The target, a bacterial ThiS family protein: MKEPVRTTMTVRVRFFAAFRQTFGGKERIFELEEGTTLGRLLERLGDSPARRDEIFAAGEAGKPPALHPHVVVMINGENASARGGWSGELRSGDTVAVFPLMGGG

The starting binder, a nanobody (VHH): QVQLVESGGGLVQAGGSLRLSCAASGLTISIYDMGWFRQAPGKEREFVAAINRGGGTYYADSVKGRFTISRDNSKNTQYLQMNSLKPEDTAVYYCAAFVREPGSLILPKIYWGQGTQVTVSS

Here is the predicted structure of the unmutated complex.
Amino acid sequence: MKEPVRTTMTVRVRFFAAFRQTFGGKERIFELEEGTTLGRLLERLGDSPARRDEIFAAGEAGKPPALHPHVVVMINGENASARGGWSGELRSGDTVAVFPLMGGG
Amino acid sequence: QVQLVESGGGLVQAGGSLRLSCAASGLTISIYDMGWFRQAPGKEREFVAAINRGGGTYYADSVKGRFTISRDNSKNTQYLQMNSLKPEDTAVYYCAAFVREPGSLILPKIYWGQGTQVTVSS
Repeated sequence: MKEPVRTTMTVRVRFFAAFRQTFGGKERIFELEEGTTLGRLLERLGDSPARRDEIFAAGEAGKPPALHPHVVVMINGENASARGGWSGELRSGDTVAVFPLMGGG
Repeated sequence: QVQLVESGGGLVQAGGSLRLSCAASGLTISIYDMGWFRQAPGKEREFVAAINRGGGTYYADSVKGRFTISRDNSKNTQYLQMNSLKPEDTAVYYCAAFVREPGSLILPKIYWGQGTQVTVSS
């Protein structure tokens, strides 16, 4: 029933620690097409080189991106892998929390 | 078989202290980022503290200056020292390990313990 119905869903992204400054706030509301995956949402967060570099490790053309090693992603307070991980579909009302667990060093 | 076992929870008066322990088996904590989360009834599990493999630490604003995360690699155990406890700290506390599998395409997996109850009475 996809084609005659253009439906969107609302997903909240919550930012922690340094990401609050990187993304300009504690959270951002996204209106997404139904069927949008966690991976597609994360790619949309990288909408500038600086934001992309904070979320993703340097990648190779033609390959799926890899998260920066110190980035943790949770959905509704649970492990993103329990919701299908990178390819898992988001649902309306989901809260995606993104943490940069980078050490001071 | 990864297991994380929390201990040290209990009932304590406001202003008191508790030290939580998380003993790990099936993984070596020194090579992973580790953390503590908590969940009060009716609420989402929330971040409390983390310690990365390089020793850097992070805390939620609500526990600033009161809680200290640490680990003893020789005992494969991480700790959460909780001082100046408030009734708002009442929750089940969970140990977490953030495990990155080989291959840059896979999100980090979070292993959880079963949790330990902390109850702070006024």

The site spanned the target's strand residues Val72, Met74 and Phe99, the loops around Leu67 and Asn79, and the tail from Leu101 onward. The binder's framework met Met74 and Phe99, its CDR2 lay along the tail, and its CDR3 reached from Leu101 to Leu67. Both chains are numbered sequentially, not by an antibody scheme. All structures and binding outcomes here were computed rather than measured. Each trial mutated the best design so far, the parent.

In trial 1, the predicted effect of L107Y+K109N on target engagement was negligible. Tyr107 kept leucine's contacts with the target's Leu67 and Gly85 but traded Val73 for Ala80. Asn109 hydrogen-bonded to the target's Asn79, where lysine had no lasting partner, yet the pair brought no net gain and was dropped.

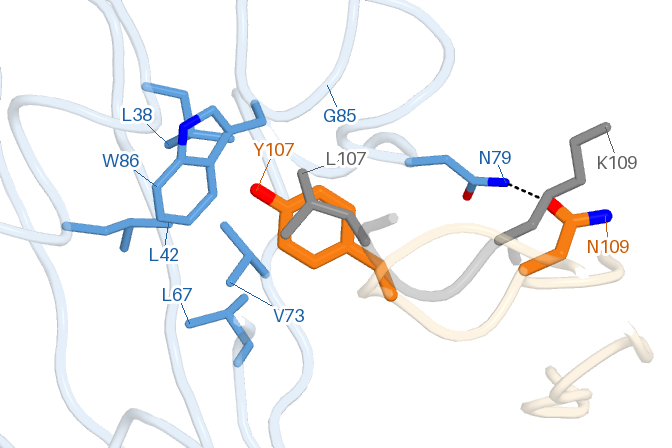
L107Y+K109N near the target's Leu67, Val73 and Asn79, with old side chains gray, new ones orange and target residues blue. Throughout, dashed lines are the polar contacts of just the one model drawn; the text goes by what most predictions agree on, which may be fewer bonds.

With N52E+G56M, in trial 2, the complex was predicted to form less readily. Asn52 and Gly56 had only grazed the target's tail, and the accompanying L105Q... more exactly, the full mutation set was N52E+G56M+L105Q, and the prediction applied to all three together. Leu105 had lain loosely by the target's Pro65 and Ala66. No reliable pose emerged, so the cause stayed unclear.

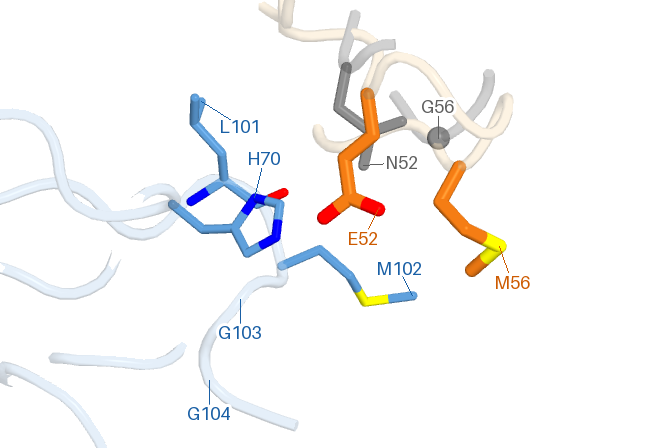
N52E and G56M beside the target's His70 and Leu101 to Gly104.

With N52L alone, in trial 3, the binder was expected to bind less tightly. Asparagine had merely brushed the target's Leu101, Met102 and Gly103, and the leucine variant could not be placed with confidence. Such light contacts did not explain the loss.

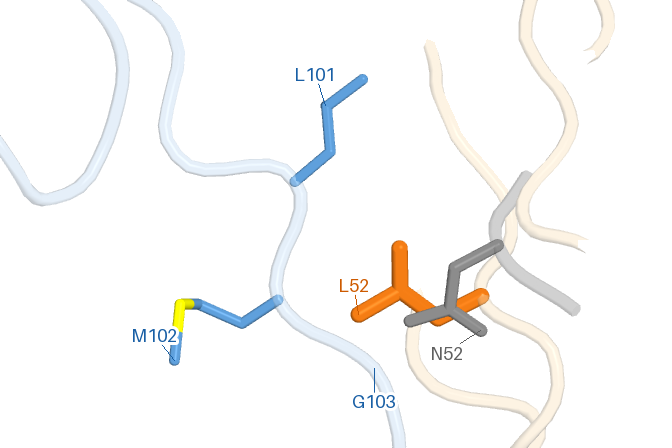
N52L beside the target's Leu101, Met102 and Gly103.

Following S104A, in trial 4, the target was predicted to be bound about as well as before. Serine had skimmed the target's Ala66 and alanine made no persistent contact, suggesting that the hydroxyl contributed little. The parent stood.

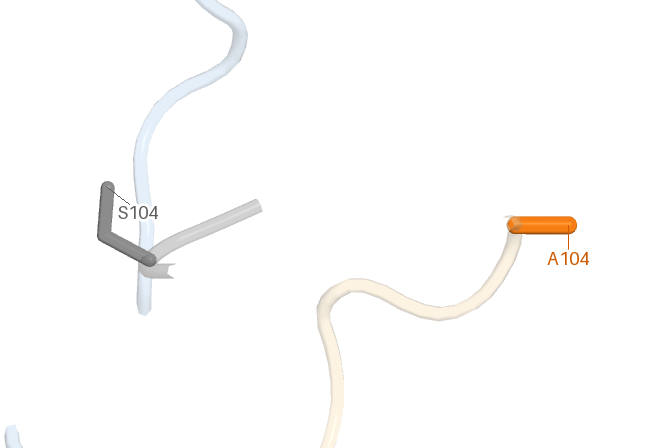
S104A, with the old binder laid onto the new pose and no target residue close enough to draw.

Computationally, the Y58S binder of trial 5 bound comparably to the parent. Tyr58 had rested on the target's Leu101 and Met102 and hydrogen-bonded to the backbone of Met102 and Gly103. Serine retained only the Met102 contact, while the binder's Glu44 gained a possibly compensating salt bridge to the target's Arg14. Tyrosine stayed.

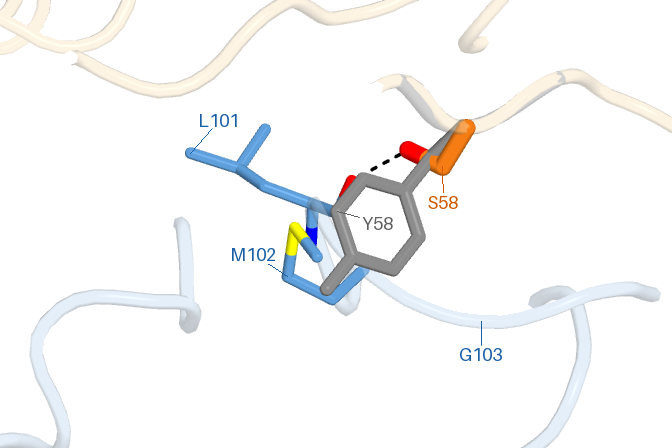
Y58S near the target's Leu101, Met102 and Gly103, with the old binder laid onto the new pose.

In trial 6, Y58F improved predicted engagement and gave a new parent. Phenylalanine gave up the hydrogen bonds but still covered the target's Leu101 and Met102. The ring's nonpolar surface was presumably the useful part, and the hydroxyl's bonds may not have repaid the cost of shedding water.

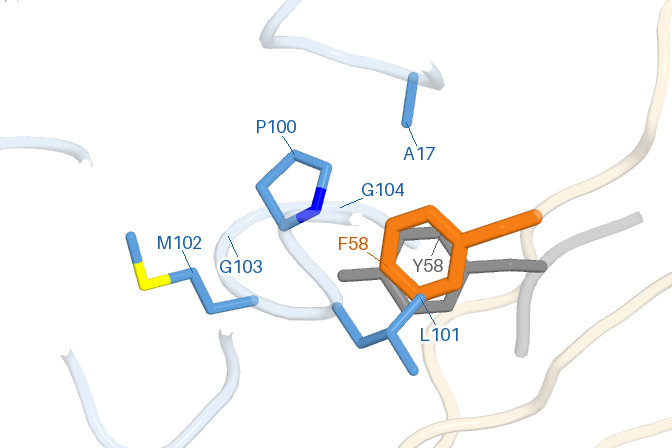
Y58F among the target's Ala17 and Pro100 to Gly104.

With S104N+L105G, in trial 7, the complex was predicted to form more readily, and both mutations were kept. Asn104 settled against the target's Ala66, previously contacted by the binder's Leu105, while Gly105 lay lightly by the target's Pro65, Ala66 and Trp86. Glycine may have let the loop bend more favorably, although neither mutation was tested alone.

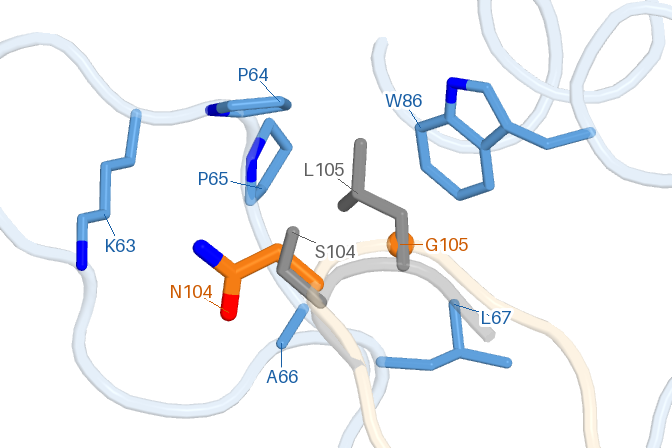
S104N+L105G beside the target's Lys63 to Leu67 and Trp86.

With F58M, in trial 8, the binder was expected to bind less tightly. Methionine left the target's Leu101 and Met102 for Ala17, Phe99 and Pro100. The binder's Ala50 and Asn52 also lost their hold on Leu101, and its Asp33 lost a hydrogen bond to the target's His70. New contacts elsewhere apparently fell short of replacing these.

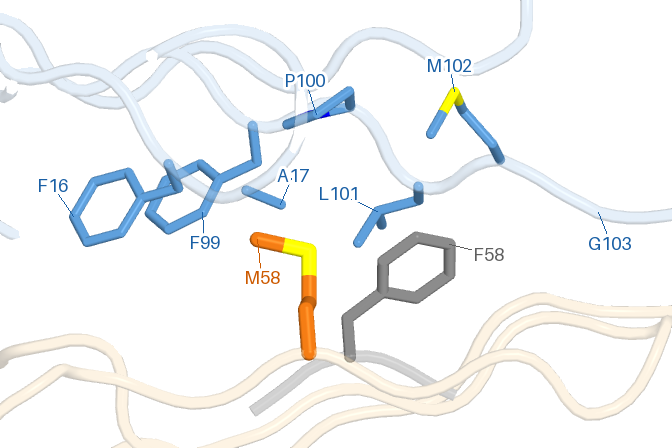
F58M among the target's Phe16, Ala17 and Phe99 to Gly103.

Following F58M+L107P+P108I, in trial 9, the target was predicted to be bound far better, and this variant became the parent. The pose shifted. Pro107 lay on the target's Leu67 and Pro69, giving up Val73 and Gly85, and Ile108 spanned His70, Val72 and Leu101, where proline had reached only Val72. Met58 met the target's Ala17 and Phe99, and the binder's Arg45 gained a salt bridge to the target's Glu78. Since F58M alone had scored against the design, the gain seemed to depend on one or both CDR3 mutations, plausibly through fuller coverage of this nonpolar patch.

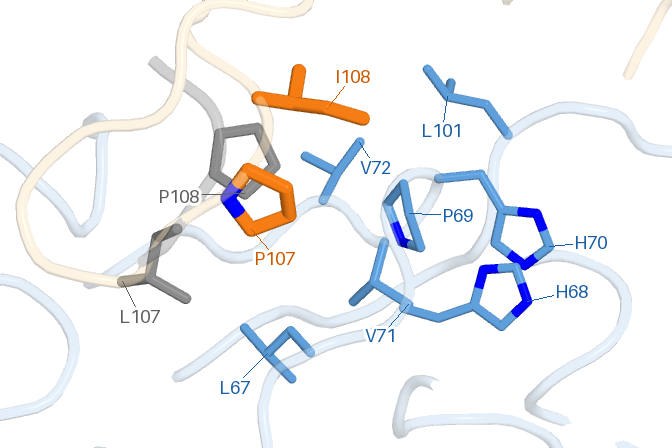
L107P and P108I against the target's Leu67 to Val72 and Leu101.

Computationally, the N104S+I108Y binder of trial 10 bound far less favorably. Ser104 kept a backbone hydrogen bond with the target's Trp86 but lost asparagine's bond to Ser81 and its contact with Gly84. Tyr108 retained isoleucine's partners, added the target's Val71 and bonded to the backbone of Pro69, yet the salt bridge to Glu78 disappeared. The larger ring may have disturbed the fit.

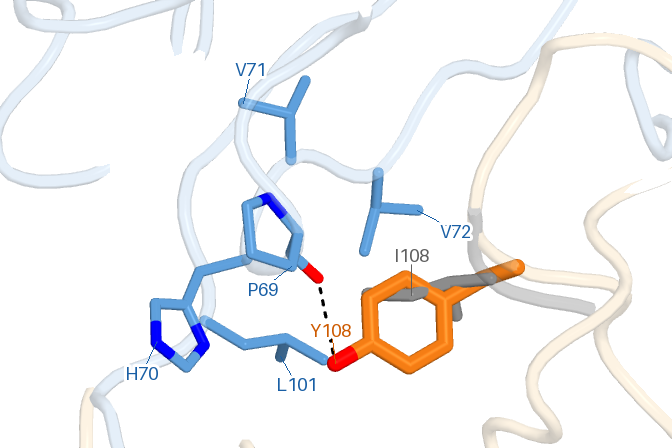
I108Y against the target's Pro69 to Val72 and Leu101.

In trial 11, G105P+I108L left predicted engagement essentially unchanged, and the parent stood. Leu108 covered the same target patch as isoleucine, plus Pro69 and Val71. Pro105 leaned on the target's Trp86 and made a backbone hydrogen bond with Leu67, but the binder's Asn104 lost its bond to the target's Ser81. Either aliphatic side chain appeared acceptable at 108.

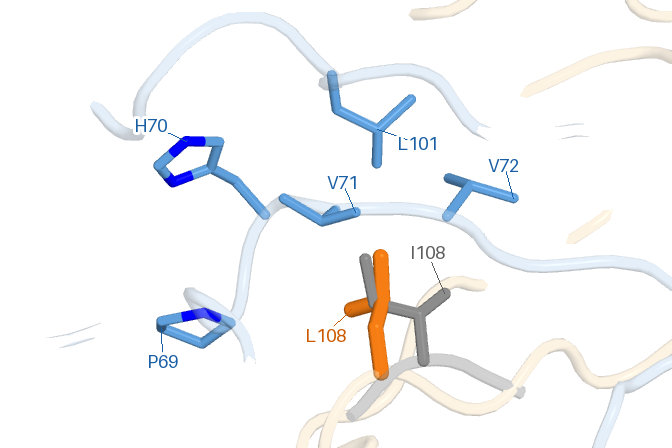
I108L against the target's Pro69 to Val72 and Leu101.

With G103M+G105K, in trial 12, the complex was predicted to form about as readily, and neither mutation was kept. Met103 found no stable partner, where glycine had brushed the target's Ser81. Lys105 reached the target's Pro64 and Trp86 and bonded through its backbone to Leu67, while the binder's Asn104 let go of Ser81 and Gly84. The loop seemed simply to exchange contacts.

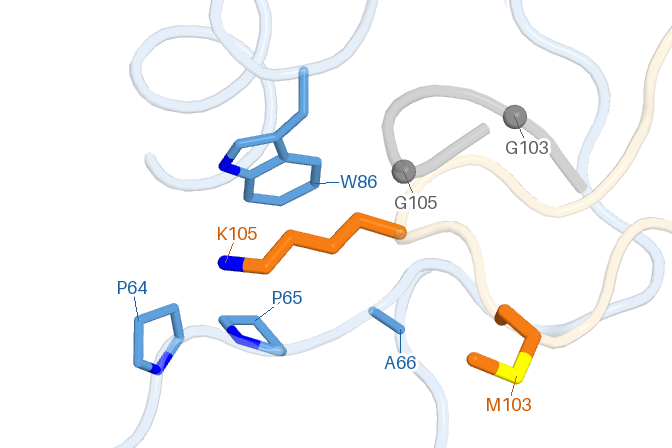
G103M+G105K near the target's Pro64, Pro65, Ala66 and Trp86.

With F98P+P107A, in trial 13, the binder was expected to bind far less tightly, and no dependable pose was found. Phe98 had bridged the target's Val72, Phe99 and Leu101, and Pro107 had covered Leu67 and Pro69. Both mutations removed nonpolar surface, and proline at 98 might also have distorted the base of CDR3.

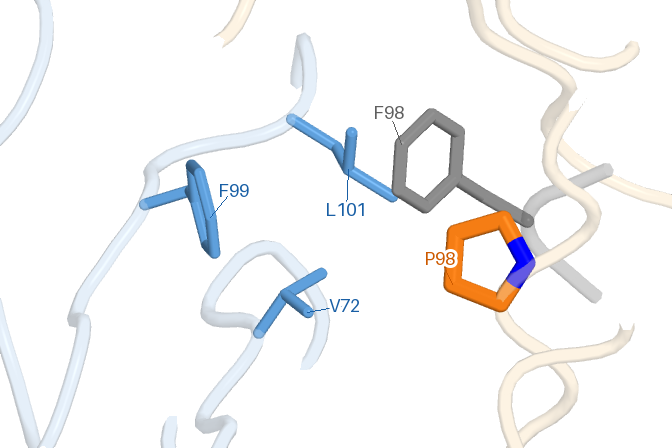
F98P beside the target's Val72, Phe99 and Leu101.

Following N52F+F98T+I110P, in trial 14, the target was predicted to be bound far worse, with no trustworthy pose. The binder gained bulk beside the target's tail and lost the ring at 98. Its Ile110 had contacted the target's Met74 and Asn79 and made a backbone hydrogen bond to Asn79, which proline, lacking an amide hydrogen, might not reproduce. Any of these could have mattered.

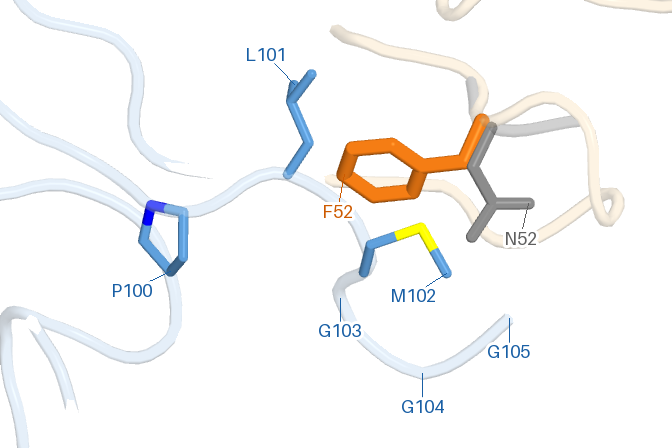
N52F near the target's Pro100 to Gly105, with the variant laid onto the earlier design's pose.

Computationally, the N52R+F98L+I110V binder of trial 15 bound far less favorably, and its pose was likewise uncertain. Leu98 and Val110 remained hydrophobic but offered less surface to the target's Val72, Phe99 and Met74, while Arg52 put a charge near the uncharged tail. Loss of Phe98, common to trials 13 to 15, was a likely but unisolated cause.

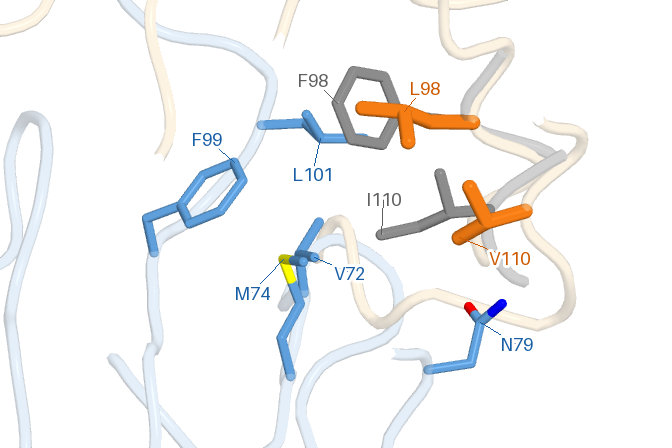
F98L and I110V near the target's Val72, Met74, Asn79, Phe99 and Leu101, with the variant laid onto the earlier design's pose.

In trial 16, N104S+G105L+I108Y sharply reduced predicted engagement. Ser104 held no steady contact, although Leu105 gained the target's Ala66 and Trp86. Tyr108 again bonded to the backbone of the target's Pro69 but left Val72, and the binder's Pro107 came off Pro69. Crowding by tyrosine would fit this result and trial 10, though both also included N104S.

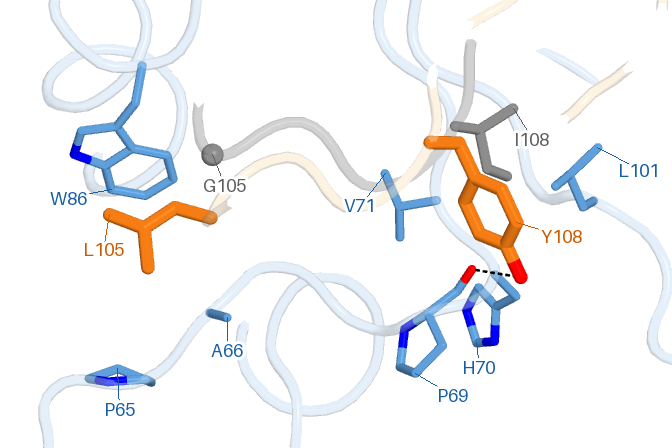
G105L and I108Y near the target's Pro65, Ala66, Pro69, His70, Trp86 and Leu101.

With N52L+N104S, in trial 17, the complex was predicted to form more readily, giving a new parent. Leu52 lay against the target's Leu101 and Met102, where asparagine had only skimmed the tail, and Ser104 kept just its backbone bond with the target's Trp86. The binder's Met58 moved from the target's Phe99 to Leu101, and its Phe37 regained Phe99. Leucine had fared worse in trial 3, so its value probably depended on the intervening mutations or on Ser104. Serine's presence here also pointed to Tyr108 as the liability in trials 10 and 16.

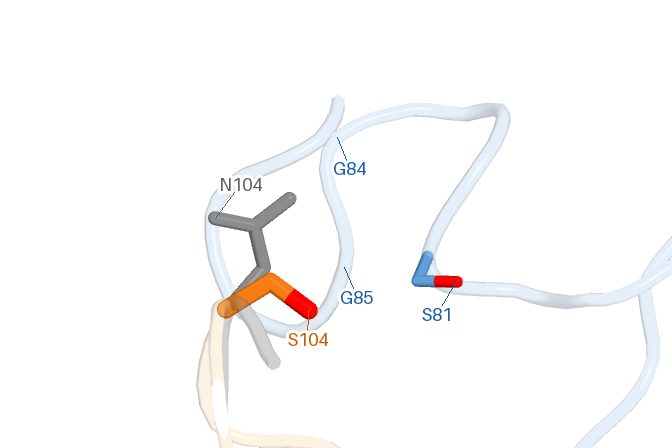
N104S beside the target's Ser81, Gly84 and Gly85.

With L52M+R100Y+S104G, in trial 18, the binder was expected to bind less tightly. Met52 and Gly104 preserved their predecessors' contacts, and Tyr100 rested on the target's Pro69, which arginine had only grazed. However, the binder's Arg45 lost a hydrogen bond to the backbone of the target's Gly77, and its Glu46 came off the target's Phe16. The local contacts did not explain the decline.

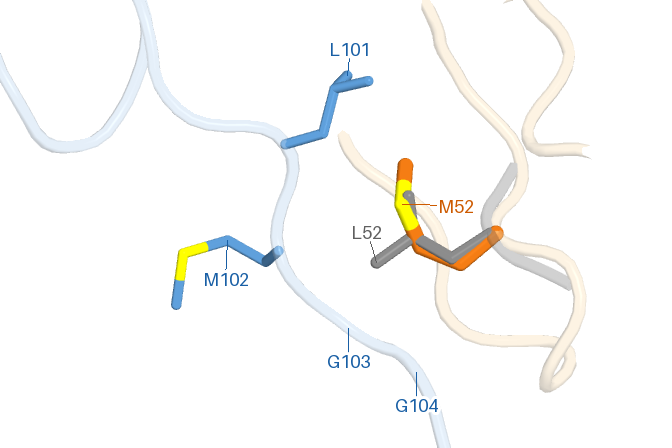
L52M beside the target's Leu101 to Gly104.

The best design overall came from trial 17. It carried N52L+Y58M+L105G+L107P+P108I, with position 104 back to serine, and was predicted to bind far better than the starting binder, through a confidently modelled interface.

Its sequence: QVQLVESGGGLVQAGGSLRLSCAASGLTISIYDMGWFRQAPGKEREFVAAILRGGGTMYADSVKGRFTISRDNSKNTQYLQMNSLKPEDTAVYYCAAFVREPGSGIPIKIYWGQGTQVTVSS

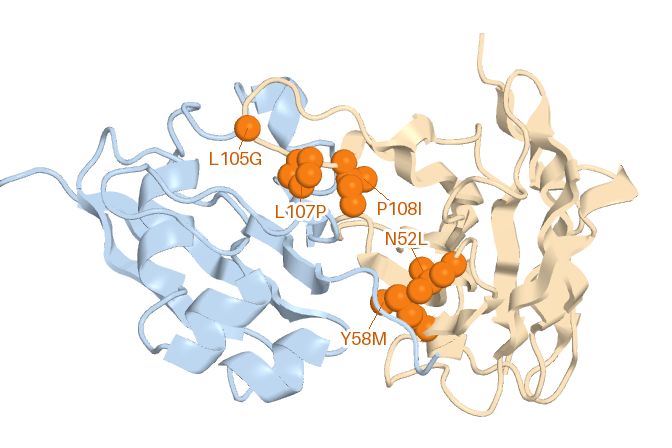
The final complex, with the target pale blue, the binder pale orange and side chains that differ from the start as orange spheres.

For this target, the predictions favored a broad nonpolar surface edged by salt bridges. At its center, the binder's Phe98 and an aliphatic residue at 108, isoleucine or leucine, covered the region around the target's Val72, with Pro107 against Leu67 and Pro69. The binder's Phe37, Phe47, Ile110 and Trp112 covered the target's Met74 and Phe99. Nonpolar residues at binder positions 52 and 58 suited the target's Leu101 and Met102, although leucine and methionine there were favored only in combination with CDR3 changes. Around the rim, the binder's Glu44, Arg45, Glu46 and Asp61, none of them varied, paired with the target's Arg12, Glu78, Arg14 and Arg20, respectively. Binder positions 103 to 105 were comparatively tolerant. The predictions disfavored variants that replaced Phe98 or Ile110, put tyrosine at 108 or placed a charge at 52, although each of these was seen only alongside other mutations.